# Fitting a nanobody to a lamprey cystatin-B-like protein

How does a binder cover a surface that is greasy in one spot and charged in the next? This site, on a cystatin-B-like protein from lampreys (Petromyzontidae), mixes nonpolar side chains, acids, bases and exposed loop backbone. Covering a polar group means taking away its water, which is costly unless the binder offers a partner in return.

Target sequence: MLCGGTHKVQTATADIQKIAEEMKSHAEEKTGKKFTVFEAKTFTTQVVAGTNYFIKVHVGNEEYIHLRVYEPLPHTNQKRSLHSVEHPKQLGDELKYFG

Starting nanobody (VHH): QVQLAESGGGLVQPGGSLRLSCSASGGFDGFRFIGWYRQAPGKQRELVASIYKYAGGATNYADSVKGRFTISRDNVEKRVYLEMNNLKPEDTAVYYCNAADIDGNYWGQGTQVTVSS

Predicted starting complex, target first:
């Protein structure tokens, strides 16, 4: 079982924005909101049997959410899934592990 | 189309060493995950070592190979290596290079490693 913490926070890349967009509808379902702005800003990761991504997403009006996305190991050919969302968040809120 | 090619397999005595190499037709810069898997006869394919781009290039190893195997990446030569030391008969398997970008999951054809006592 992997017990590592998260790595250094990094600026979102095009890959991370794509992961965020894949989760957008699930995040809307979990929060009960519709997002017209959905821009990944930063992220961190936790290596498990696969990878957990923790992504800070700007959703407009100076409001942010944090996504926790699970990505299984590639050999499983399983899709990424949205584990949980923290909302609302502010730009200054630390991006870290949450359950 | 991404093409991965392994080399460096062969027959080795217990306690010996081998270094496997993997090349990618466009290099490795586009991949978030690079791994070595192995499959022994009658067993499922298992991950033995990996590098993850978005964790600062962190490496991970199966418990059965920790301390004996090392995965590394050479950005100049555009290759990924698996250095295998203190080889044991149970390391006998076909070893596969695996790489994934955001949209795709790619495998090489495999290279045979045989550790014969």

Residues are numbered sequentially along each chain, with no antibody numbering scheme. All structures and outcomes here come from computation, not experiment. Each candidate makes one substitution in the reference, the best design so far, and is compared with it.

## Y54→H

Does Y54→H, in CDR2, compromise predicted binding?

Result: Yes, predicted binding is weaker.

The tyrosine lies against the target's D15, I16 and F43 and hydrogen-bonds to T13 and D15, with backbone hydrogen bonds to Q10 and T45. The histidine candidate has no reliable pose, so which contacts survive is unknown. The starting design remains the reference.

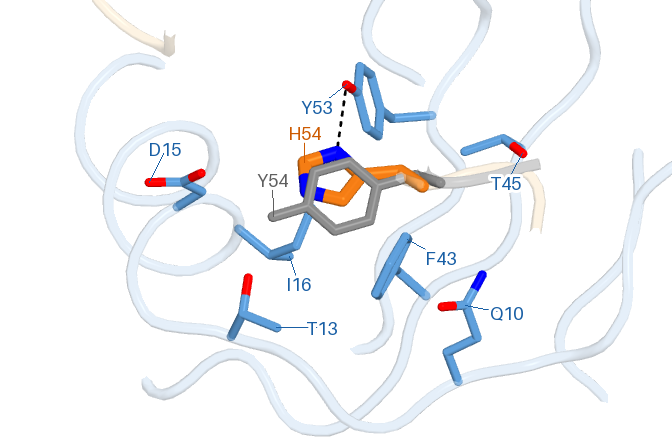
Y54→H near the target's D15, I16 and F43, with the old side chain in gray, the new one in orange and target residues in blue. Only one of the repeated predictions is pictured each time, with dashes for its possible hydrogen bonds; the discussion ignores those that don't recur across predictions.

## Y54→Q

Claim: Y54→Q makes a better predicted binder than the reference. Agree or disagree?

Result: Disagree; it is predicted to bind far worse.

Again the model settles on no trustworthy arrangement. Glutamine can hydrogen-bond, but it is flexible and has no ring, so it may be a poor cover for the target's I16 and F43.

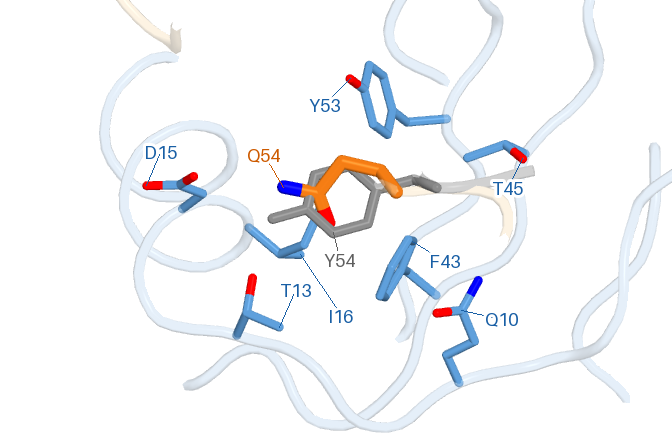
Y54→Q beside the target's T13, D15, I16 and F43.

## Y52→R

Could Y52→R, also in CDR2, cost the binder some of its modelled grip?

Result: No, the modelled grip tightens.

Tyrosine rests on the target's T51 and hydrogen-bonds to its Y53. Arginine instead lies along V47 and hydrogen-bonds to T51 and the backbone of A49 and G50. Its reach and multiple donors plausibly suit this loop.

Elsewhere, the binder's Y54 gains packing with the target's T13, while its R32 and I102 lose packing with E71 and R80, respectively. This candidate becomes the reference.

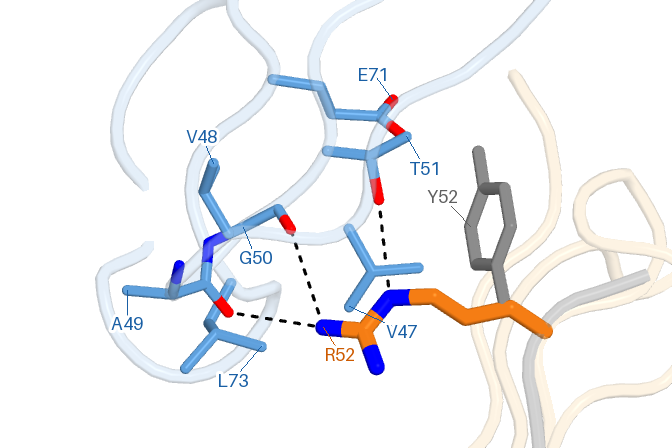
Y52→R with the target's V47, A49, G50 and T51.

## R32→H

Does R32→H, in CDR1, weaken the computed interaction?

Result: No, the computed interaction strengthens.

Arginine forms a salt bridge with the target's E71 but also sits close to the positive R80. Histidine, usually neutral, hydrogen-bonds to E71 and nestles against it, probably keeping a partner for the acid while easing repulsion.

The binder's I102 regains packing against the target's R80, and its Y54 trades packing on T13 for Y53. H32 joins R52 in the reference.

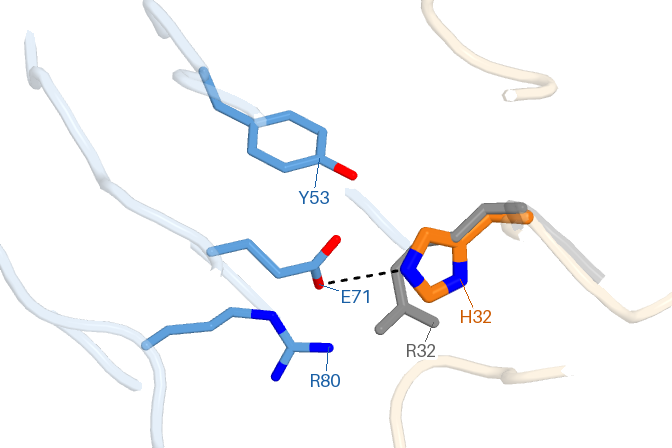
R32→H with the target's Y53, E71 and R80.

## G56→D

What would you expect from G56→D in CDR2?

Result: Expect roughly unchanged binding.

Glycine only grazes the target's H7, and aspartate only grazes H7 and Q10. The new charge seems too peripheral to matter here, and the reference keeps glycine.

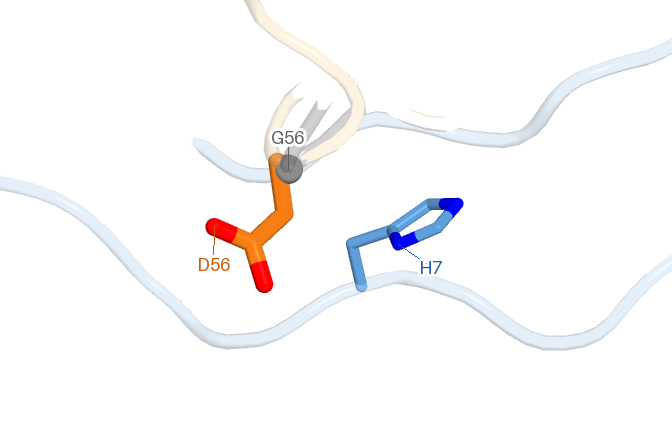
G56→D near the target's H7.

## F33→T

Does F33→T, in CDR1, compromise predicted binding?

Result: Yes, the prediction is far worse.

Phenylalanine covers the target's L73 and P74, a nonpolar stretch of loop. The threonine candidate yields no dependable pose, perhaps because a short, partly polar side chain cannot replace that broad hydrophobic face.

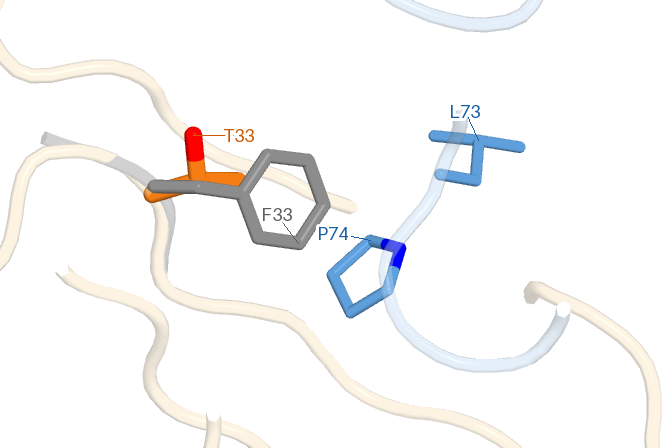
F33→T beside the target's L73 and P74.

## H32→D

Claim: H32→D improves on the reference in the model. Agree or disagree?

Result: Disagree; modelled binding is much weaker.

Histidine's hydrogen bond and packing involve the target's E71, so aspartate would put one acid beside another. With no convincing pose to inspect, repulsion is an inference, but it fits arginine and histidine both pairing with E71.

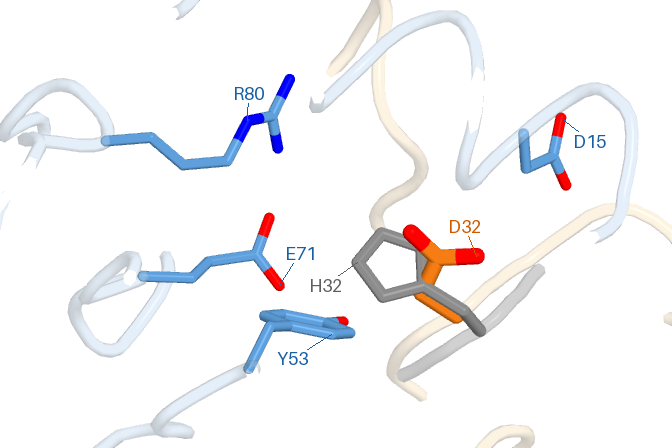
H32→D with the target's D15, Y53, E71 and R80.

## Y54→L

Could Y54→L loosen the binder's predicted grip?

Result: Yes, the predicted grip loosens.

Leucine keeps the packing against the target's I16, F43 and Y53 and the backbone hydrogen bond to Q10. It loses tyrosine's links to T13, D15 and T45. Also gone are the backbone hydrogen bond between binder A55 and target H7 and the salt bridge between binder D103 and target K18. Hydrophobic bulk apparently serves only part of this pocket.

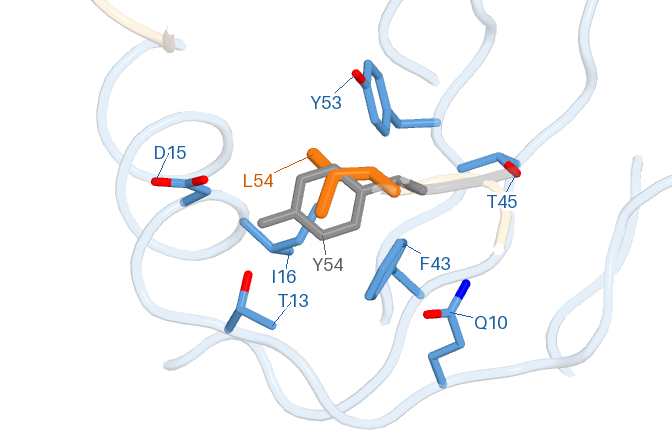
Y54→L among the target's D15, I16, F43 and Y53.

## I102→Y

Does I102→Y, in CDR3, weaken the modelled interaction?

Result: Yes, the modelled interaction is far weaker.

Isoleucine fits among the target's D15, K18, I19 and R80, with a backbone hydrogen bond to R80. Tyrosine touches the same residues and adds a hydrogen bond to E22, but loses the one to R80. The binder's Y54 also slips off the target's Y53. The larger ring may disturb the fit by more than its new bond repays.

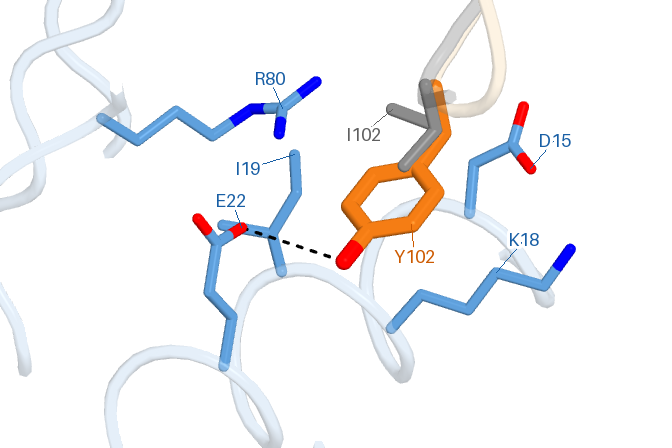
I102→Y with the target's D15, K18, I19, E22 and R80.

## F33→P

What would you expect from F33→P?

Result: Expect much weaker binding.

No reliable pose emerges. Proline is largely nonpolar but, like threonine, probably too small to cover the target's L73 and P74 as phenylalanine does. It may also distort CDR1.

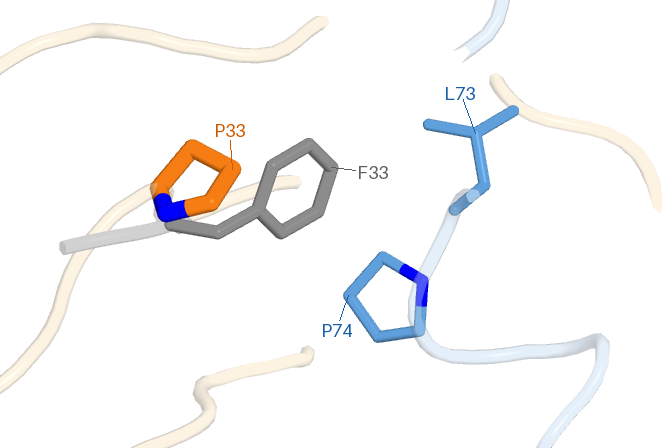
F33→P, laid onto the earlier design's pose, beside the target's L73 and P74.

## A58→H

Does A58→H, in CDR2, compromise predicted binding?

Result: Yes, predicted binding suffers.

Both side chains merely brush the target's H7, so their own contacts do not explain the drop. The binder's A55 does lose its backbone hydrogen bond to H7, which suggests a small shift in the loop.

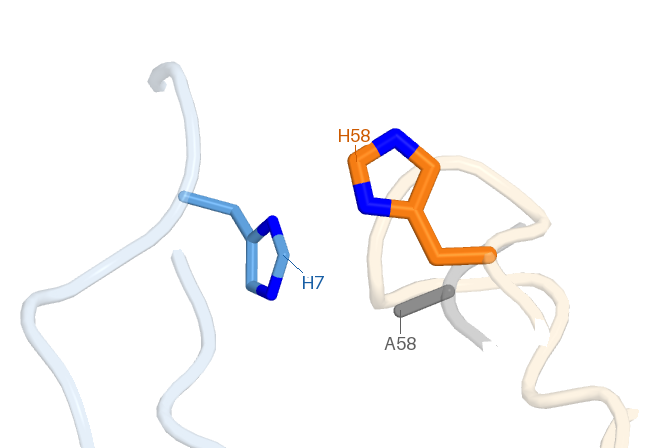
A58→H near the target's H7.

## R52→S

Claim: R52→S is predicted to bind better than the reference. Agree or disagree?

Result: Disagree; it is predicted to bind far worse.

This candidate cannot be placed with confidence. Serine is probably too short to reproduce arginine's packing on the target's V47 or its hydrogen bonds to A49, G50 and T51. Even the original tyrosine reaches T51.

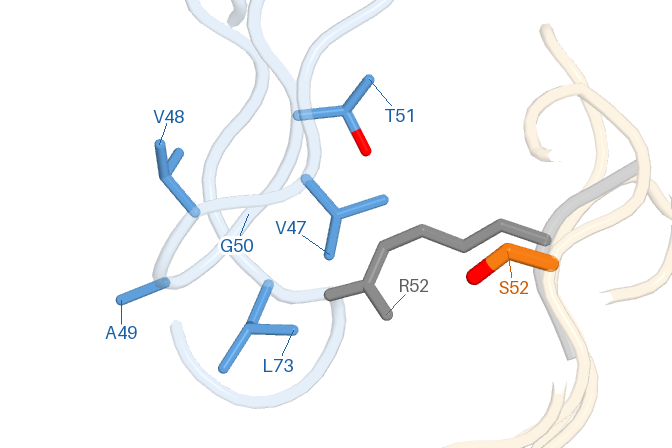
R52→S with the target's V47, A49, G50 and T51.

## I102→Q

Could I102→Q cost the binder some of its computed grip?

Result: Yes, the computed grip loosens sharply.

Glutamine touches the target's K18 and hydrogen-bonds to R80, but gives up isoleucine's packing against D15, I19 and R80. Together with the tyrosine result, this suggests that the spot suits a compact hydrophobic side chain despite the charges around it.

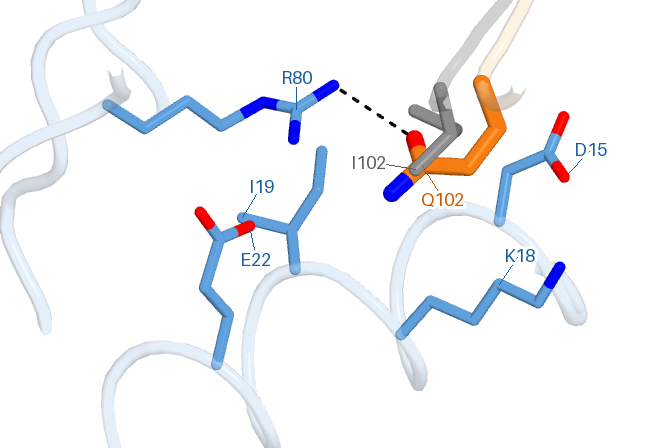
I102→Q with the target's D15, K18, I19 and R80.

## D101→S

Does D101→S, in CDR3, weaken the predicted interaction?

Result: No, the predicted interaction tightens.

Aspartate only skims the target's R80, and serine makes no lasting contact, so the contacts do not explain the gain. Removing a poorly paired charge or changing the loop's preferred shape might contribute. S101 joins H32 and R52 in the reference.

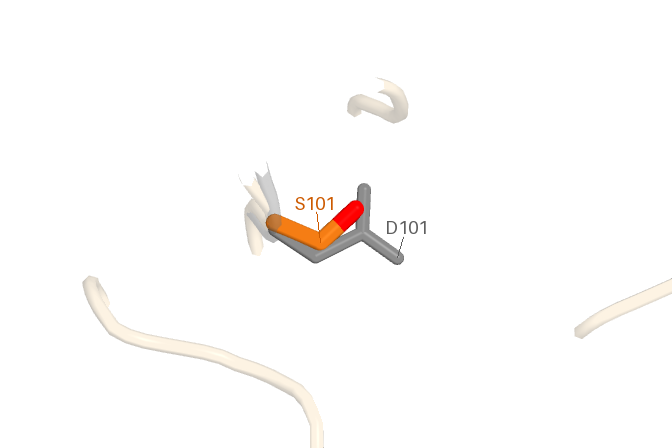
D101→S, with no target residue close enough to be drawn.

## Y54→H with H32, R52 and S101

What would you expect from Y54→H in the current reference?

Result: Expect binding to stay about the same.

Histidine preserves the packing against the target's D15, I16, F43 and Y53, the hydrogen bond to D15 and the backbone bonds to Q10 and T45. It exchanges a hydrogen bond to T13 for one to Y53. A polar ring can apparently serve both sides of the pocket.

The same substitution fares worse in the starting design, so context matters, though no single intervening change can be credited. The reference keeps tyrosine.

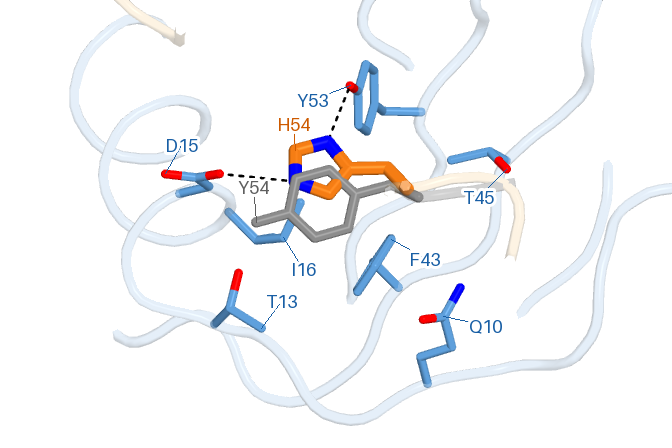
Y54→H among the target's T13, D15, I16, F43 and Y53.

## N98→G

Does N98→G, in CDR3, compromise predicted binding?

Result: Yes, predicted binding falls steeply.

Asparagine has only a glancing contact with the target's P74, and glycine has no steady one. Yet the binder's Y37 loses its hydrogen bond to the target's H75, and its Y54 loses both bonding and packing with D15. New packing between binder W107 and target P74 does not compensate. N98 may brace the binding surface from beneath.

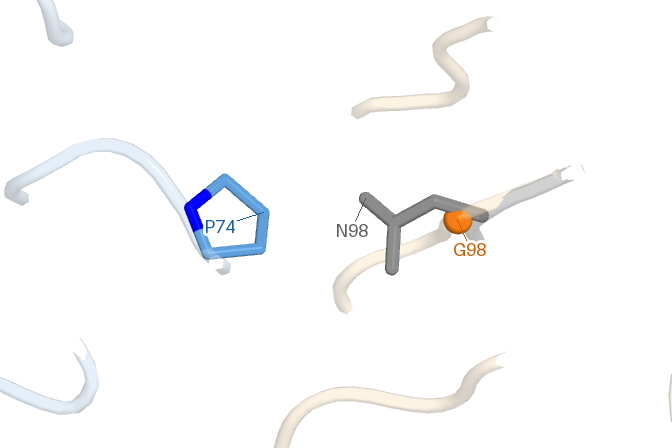
N98→G near the target's P74.

## The final design

The best design carries R32→H, Y52→R and D101→S. It is predicted to bind far better than the starting nanobody, with a confidently modelled interface.

Final sequence: QVQLAESGGGLVQPGGSLRLSCSASGGFDGFHFIGWYRQAPGKQRELVASIRKYAGGATNYADSVKGRFTISRDNVEKRVYLEMNNLKPEDTAVYYCNAASIDGNYWGQGTQVTVSS

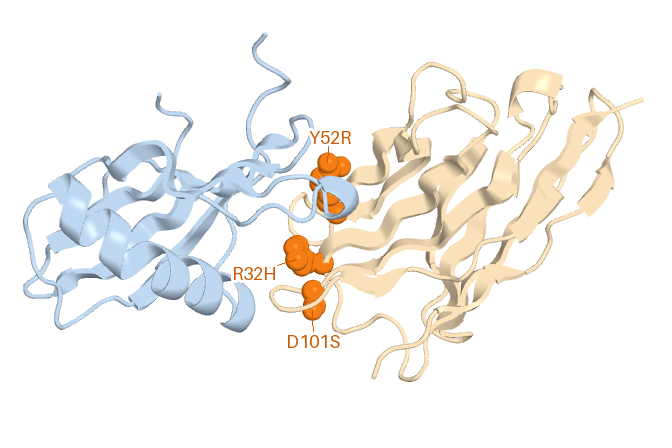
The final complex, with the target in pale blue, the binder in pale orange and side chains that differ from the start as orange spheres.

## What this target wants

The predictions favor a ring that can hydrogen-bond at binder position 54, covering the target's I16 and F43 while pairing with D15. Tyrosine does this, as does histidine in the improved design. They favor arginine at 52 for the target's V47–T51 stretch, histidine at 32 for E71, phenylalanine at 33 for L73 and P74, and isoleucine at 102 beside I19. Serine is preferred to aspartate at 101, for unclear reasons.

Unchanged binder residues complete the modelled interface. Y37, L47, A100, N105 and W107 surround the target's L73–N77 loop, D103 pairs with its K18, and A55 meets its H7.

The predictions argue against an acid at binder position 32, small side chains at 33 or 52, leucine or glutamine at 54, and tyrosine or glutamine at 102. They also discourage histidine at 58 and glycine at 98, positions that matter despite having little direct contact with the target.